# Tuning a nanobody against an Hpt domain-containing protein

The starting design is a 117-residue nanobody (VHH) that the modelling cannot place with confidence on its target, an Hpt domain-containing protein from Candidatus Magnetobacterium casensis. All structures and effects on binding described here are computed, not measured.

Target: MAFEEDDEVIATYIEETSDRLDEIEDTLLGIHRTSRQEQEALLHGIFRCAHSIKAGANLLNLKHIEAISHSMENVLQFFRQHRHLPDEDAVTVLLSAIDGIRDLLRDIRVGRTSNISPAGVVSIVERLNMLMGQLHKP

Starting nanobody: QVQLQESGGGLVQAGGSLRLSCAASGSISSFNYLGWYRQAPGKQRELVAVIVNGVIIYADSVKGRFTISRDNAKNTVYLQMDSLRPEDTAVYYCNAIRTGPTFSQYWGQGTQVTVSS

The two are predicted to dock like this:
């Protein structure tokens, strides 16, 4: 019973997180074509998606997903707070973070660690942190 | 400015142990990224172990043999290295990042670890 509930919870998390990542990606690729009025709601929405991914990863002790999603959330919070759209470089870094989480979800589903290494996870986190450094420059 | 100073490197036989220390000149409690990297001659710098946002991540090649830890009271990050192998021979670097209102990144100068067979 407890063993079966853990499997169902993890499977649900994978499915919901895949949907949230698709939403973040679609928004990042299309937000420049939306009205100024729509952009605030879209930035808030993708921030909430990243927050939900991080919270679920924390609850389920998925450390690598938590590390990436925490740093991704910080970047998305910056854009939401300053009402600034991410430029091409920021989008590229955010998309690679999304792909990193997708690789981690795939590894959980198949029980392997062949899609992304610990070094790959840290590299993504480093790039998100470096982006935060650039964003805070006057 | 925070300065990072590594110590504890040296020559050790395979199967032996070393403990590296990275002493910071200021508080490390506000750093959200603390870690160890290494670089062998002719190779690119590679991850060894990091503590990022409270999460510990190890490279596959050292998992189970190395342990990273921090002591905020002493402003020091440690790397306990057990079951050392010749392929662990490298210069080990300490790295710290703070991403709060002001971004800061620091590297130490490195400490040599040599593992003989």
């Amino acid at each position: 019973m407890a063993f079966e509930e853990d499997d169902e919870v993890i499977a649900t998390y994978i499915e919901e997180t895949s949907d949230r990542l698709d939403e973040i990606e679609d928004t990042l690729l299309g937000i420049h074509r939306t009205s100024r009025q729509e952009q605030e709601a879209l930035l808030h929405g993708i921030f909430r998606c990243a927050h939900s991914i991080k919270a679920g990863a924390n609850l389920l002790n998925l450390k690598h997903i938590e590390a990436i999603s925490h740093s991704m959330e910080n970047v998305l919070q910056f854009f939401r707070q300053h009402r600034h759209l991410p430029d091409e470089d920021a989008v590229t870094v955010l998309l690679s973070a999304i792909d990193g989480i997708r690789d981690l979800l795939r590894d959980i589903r198949v029980g392997r660690t062949s899609n992304i290494s610990p070094a790959g996870v840290v590299s993504i986190v480093e790039r998100l942190n470096m982006l935060m450094g650039q964003l805070h420059k006057p | 400015q925070v300065q990072l100073q590594e110590s504890g490197g040296g020559l050790v036989q395979a199967g032996g142990s070393l403990r590296l220390s990275c002493a910071a000149s200021g508080s490390i409690s506000s750093f959200n990224y603390l870690g160890w990297y290494r670089q062998a001659p002719g190779k690119q710098r590679e991850l060894v172990a990091v503590i990022v946002n409270g999460v510990i991540i190890y490279a596959d090649s050292v998992k189970g043999r190395f342990t990273i830890s921090r002591d905020n009271a002493k402003n020091t990050v440690y790397l306990q290295m057990d079951s050392l192998r010749p392929e662990d021979t490298a210069v080990y670097y300490c790295n710290a990042i703070r991403t709060g209102p002001t971004f800061s990144q620091y590297w130490g100068q490195g400490t040599q670890v040599t593992v003989s067979s």

Numbering is sequential along each chain, rather than by an antibody scheme. Every substitution is in the nanobody, and each trial modifies the running best and is compared with it.

## Trial 1: V52L and Y58W

Enlarging two CDR2 side chains with V52L and Y58W is expected to hurt binding. Neither design has a reliable placement, so contacts cannot explain why. The starting design stays.

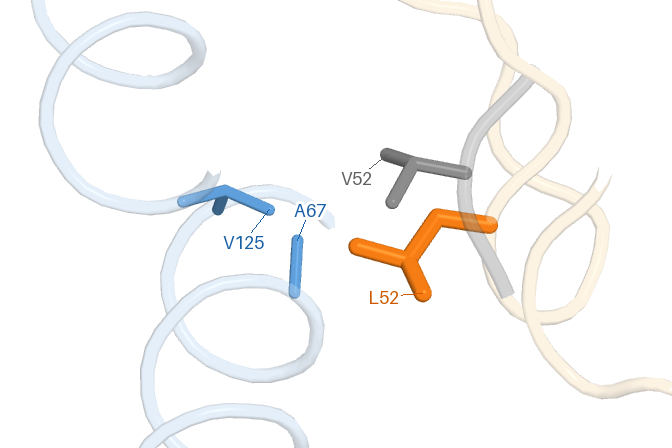
V52L near target A67 and V125, with the old side chain gray, the new one orange and target residues blue, as in all close-ups. Here and below, any dashes link polar atoms that lie close in one sampled model; only those that persist from model to model count as bonds in the text.

## Trial 2: I57L and P101I

With I57L in CDR2 and P101I in CDR3, the modelled interaction gets weaker. The binding geometry remains uncertain, and the two effects cannot be separated. Both are dropped.

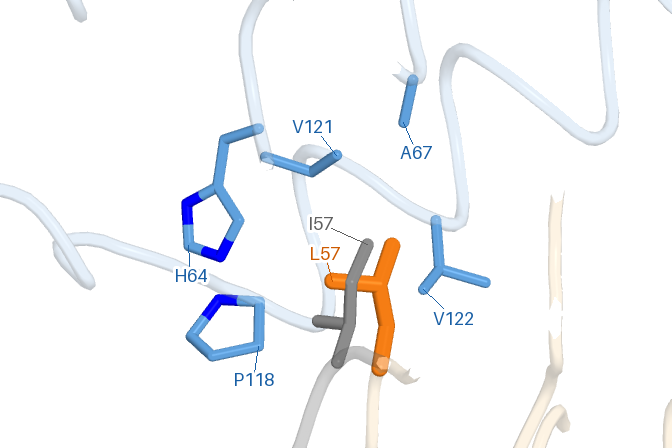
I57L with target H64, A67, P118, V121 and V122.

## Trial 3: T102S

T102S removes a methyl group from CDR3 and leaves predicted affinity about the same. The nanobody still has no settled position, and threonine stays.

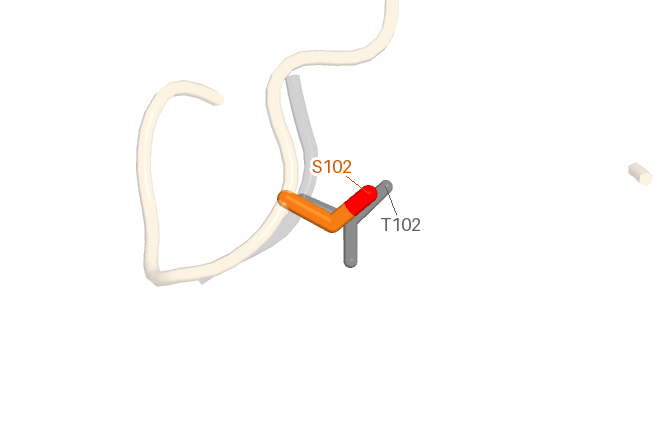
T102S, with no target residue close enough to draw.

## Trial 4: F103N

F103N in CDR3 greatly improves the modelled interface and becomes the running best. The nanobody now docks confidently, although N103 makes no consistent target contact. The benefit may come from removing an awkward aromatic ring or changing the loop's shape.

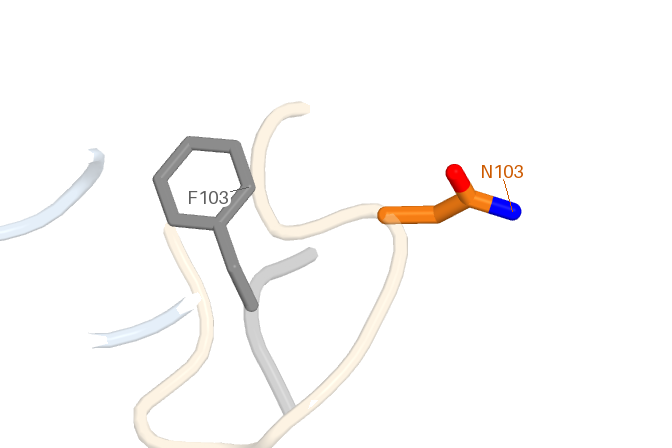
F103N, with the earlier binder superposed on the variant and no target residue within drawing range.

## Trial 5: I57L

I57L alone is predicted to destabilize the complex severely and is discarded. CDR2's I57 packs against target H64, P118 and V122, whereas the leucine variant cannot be placed reliably. The two side chains are equally large but branch differently, suggesting that shape matters in this setting.

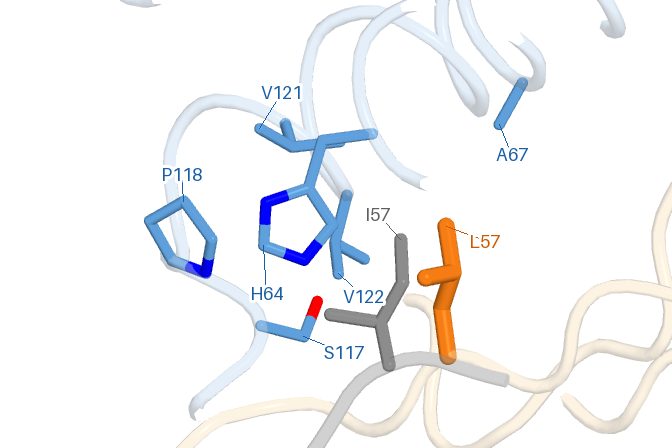
I57L beside target H64, A67, S117, P118, V121 and V122.

## Trial 6: Y58R

Y58R, which puts a positive charge in CDR2, is expected to reduce affinity. Both side chains only graze target P118, so the contacts offer little explanation. Tyrosine stays.

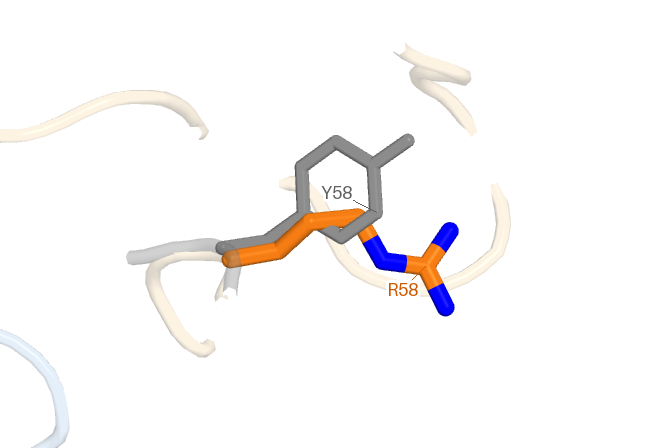
Y58R, with no target residue near enough to show.

## Trial 7: I57T

The modelled interface deteriorates sharply with I57T, and docking becomes uncertain. Threonine branches like isoleucine but is smaller and polar, probably a poor match for the nonpolar surfaces of target P118 and V122. It is not kept.

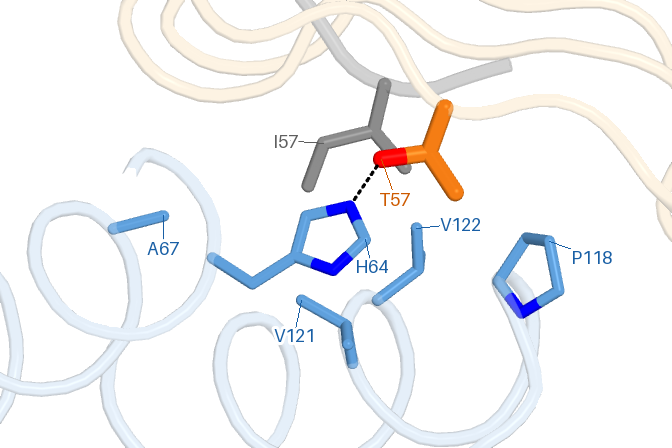
I57T among target H64, A67, P118, V121 and V122.

## Trial 8: I57S

I57S makes the modelled interaction much weaker, again leaving no dependable placement. Serine has even less hydrocarbon to offer the patch around target H64, P118 and V122, which plausibly explains the loss. Isoleucine stays.

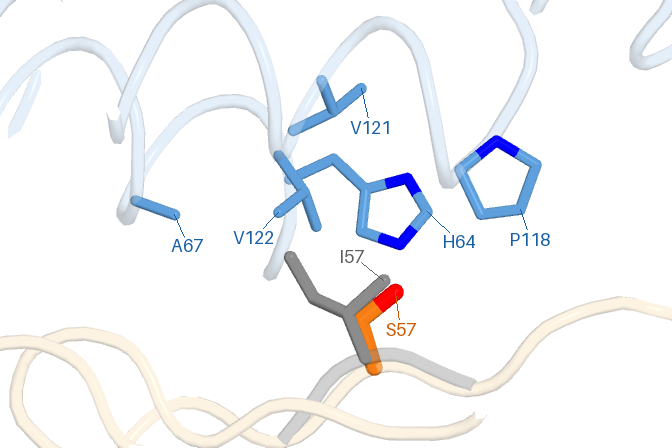
I57S superposed on the earlier design's pose, with target H64, A67, P118, V121 and V122.

## Trial 9: Q105N

Q105N shortens a CDR3 side chain and is expected to enhance affinity, so it joins the running best. Q105 hydrogen-bonds to target E126 and packs on M130, while N105 holds no steady contact. However, the nanobody's T99 now packs against target N129, so a loop adjustment may outweigh the lost interactions.

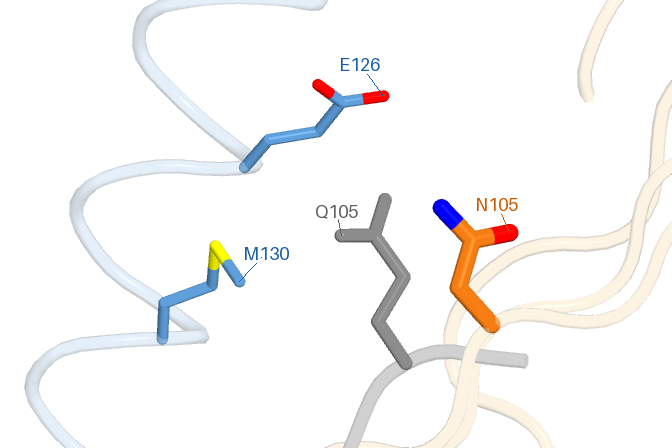
Q105N with target E126 and M130.

## Trial 10: I57L and N103Y

Combining I57L with N103Y is expected to hurt binding badly. N103 only brushes target M130 and G133, whereas tyrosine packs on both, plus N129 and M132. L57 keeps target H64 and V122 but trades P118 for V121.

Meanwhile, the nanobody's L47 loses target P118 and A119, and its D60 loses P118. Extra CDR3 packing may come at the expense of contacts at the other end of the site, though neither substitution is isolated here. Both are dropped.

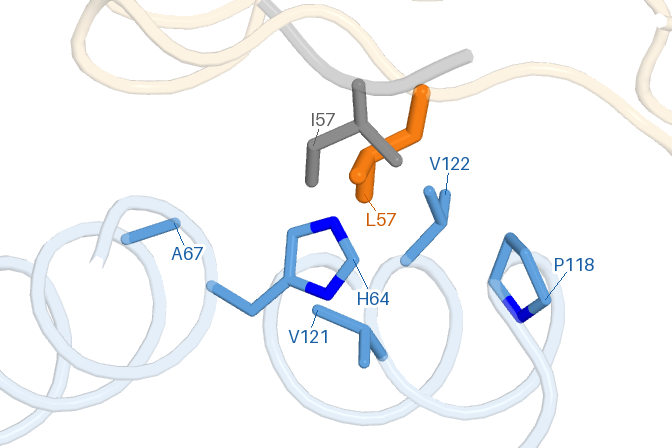
I57L next to target H64, A67, P118, V121 and V122.

## Trial 11: Y33I

Y33I in CDR1 weakens the modelled interaction and is not retained. Isoleucine packs on target V122 and E126, just as tyrosine does. The smaller side chain may fill the space less well, but the contact partners do not show why it fares worse.

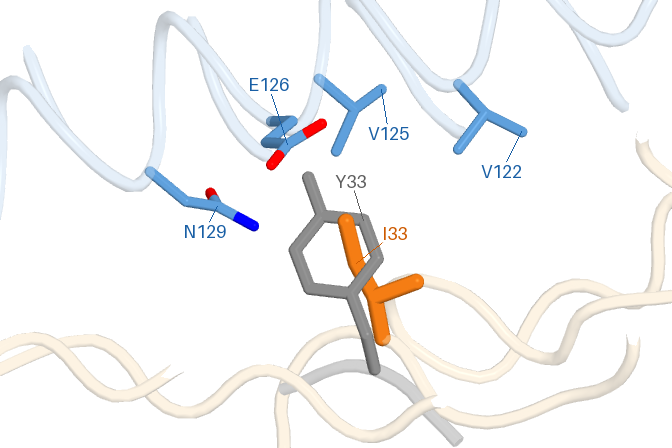
Y33I with target V122, V125, E126 and N129.

## Trial 12: Y33I and I57L

Together, Y33I and I57L are predicted to stabilize the complex greatly, giving a new running best. I33 keeps target V122 and E126 and adds V125. L57 keeps target H64 and P118, gives up V122, and gains K63 and V121.

Elsewhere, the nanobody's N32 and N105 gain hydrogen bonds to target N129 and E126, respectively. Its V52 gains packing on target A67, while its D60 loses P118.

Each substitution was unfavorable alone, although I57L was tested singly before Q105N. One interpretation is that removing the tyrosine ring lets the nanobody settle into a position that suits leucine. The credit belongs to the pair.

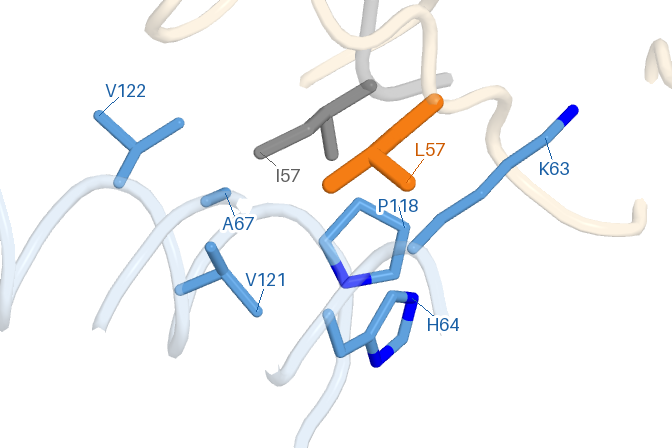
I57L with target K63, H64, A67, P118, V121 and V122.

## Trial 13: V55W

V55W in CDR2 is expected to reduce affinity sharply and is rejected. Valine packs against target K63, E66 and A67, while the tryptophan variant has no trustworthy docking. Its large ring system probably cannot fit so close to the helix.

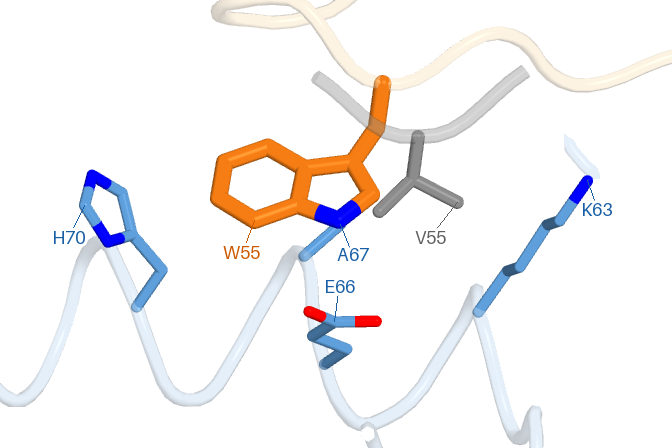
V55W beside target K63, E66, A67 and H70.

## Trial 14: I56P and N105Q

With I56P in CDR2 and N105Q in CDR3, the modelled interface deteriorates. Position 56 only skims target K63 either way, while Q105 fails to keep N105's hydrogen bond to target E126. That loss could contribute, as could proline's constraint on the backbone. Neither is kept.

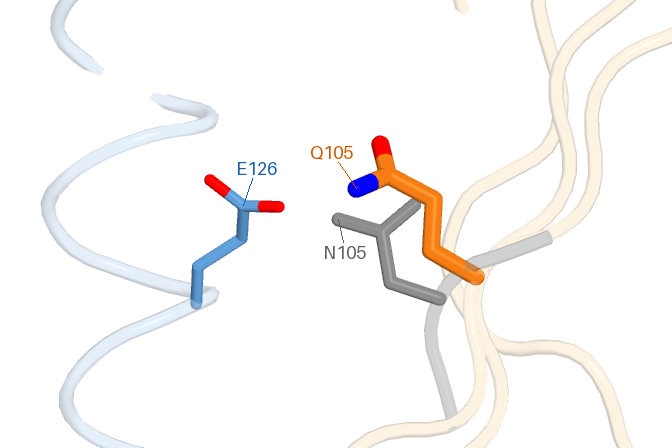
N105Q with target E126.

## Trial 15: L57V

L57V is predicted to destabilize the complex substantially, and the placement becomes unreliable. Valine is hydrophobic but probably too short to span target K63, H64, P118 and V121 as leucine does. Leucine stays.

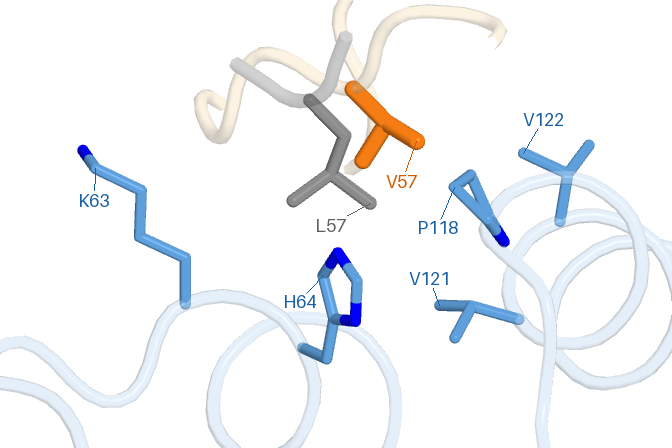
L57V among target K63, H64, P118, V121 and V122.

## Trial 16: V52L and N103G

The modelled interaction gets much weaker with V52L and N103G. L52 adds target V121 and V122 to valine's contacts with A67 and V125, but the nanobody's V55 loses A67. Glycine also gives up N103's packing on target M130. Crowding in CDR2, a looser CDR3, or both could be responsible, and the pair is dropped.

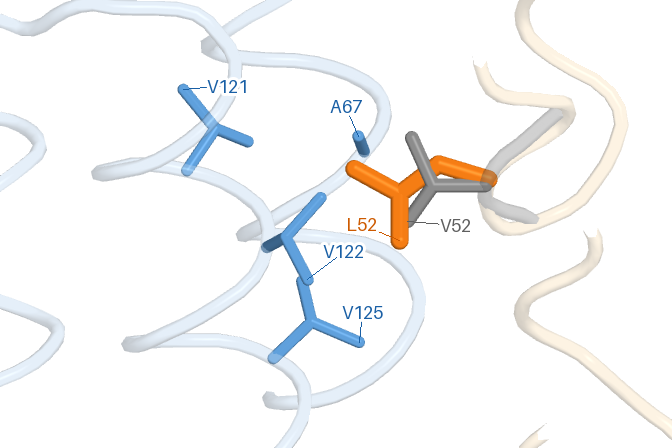
V52L with target A67, V121, V122 and V125.

## Trial 17: L57Y and P101Q

L57Y with P101Q is expected to hurt binding considerably, and the variant cannot be docked with confidence. Tyrosine may be too bulky for leucine's place between target K63, H64, P118 and V121. P101 only lightly touches target G133, H136 and K137, but its rigidity could support CDR3. The effects cannot be separated, and neither substitution is kept.

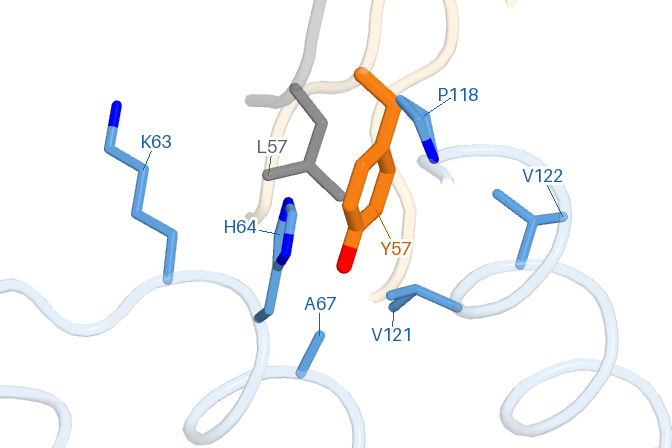
L57Y near target K63, H64, A67, P118, V121 and V122.

## The final design and what the target wants

The overall best comes from trial 12 and carries Y33I, I57L, F103N and Q105N. Its modelled interface is confident and greatly improved over the start.

Final nanobody: QVQLQESGGGLVQAGGSLRLSCAASGSISSFNILGWYRQAPGKQRELVAVIVNGVILYADSVKGRFTISRDNAKNTVYLQMDSLRPEDTAVYYCNAIRTGPTNSNYWGQGTQVTVSS

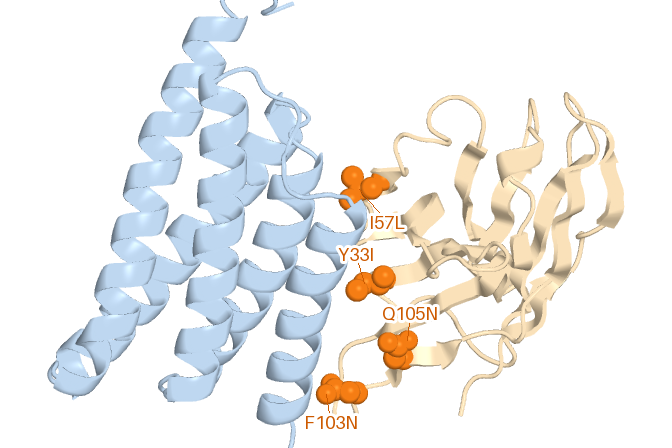
The final complex, with the target pale blue, the binder pale orange and side chains that differ from the start as orange spheres.

The predictions favor medium-sized aliphatic side chains against the helical surface formed by target A67, P118, A119, V121, V122 and V125. The nanobody supplies I33, framework L47, V50, V52, V55 and L57, with I97 packing on target E126. I33 and L57 are favored as a pair. Position 57 appears especially demanding, as threonine, serine and valine all fare poorly.

Around this core, the modelled interface uses short polar side chains. The nanobody's N32 hydrogen-bonds to target N129, and its N105 to E126. Its N53 hydrogen-bonds to target S71 and the A67 backbone while packing on H70. In CDR3, T99 and N103 rest against target N129 and M130, respectively.

The predictions argue against tryptophan at 55, arginine at 58 and phenylalanine at 103. Tyrosine at 57 or 103, leucine at 52 and glycine at 103 are also suspect, though tested only in combinations. Above all, the predictions favor side chains that fit together across the whole site, since extra contacts at one position can accompany losses elsewhere.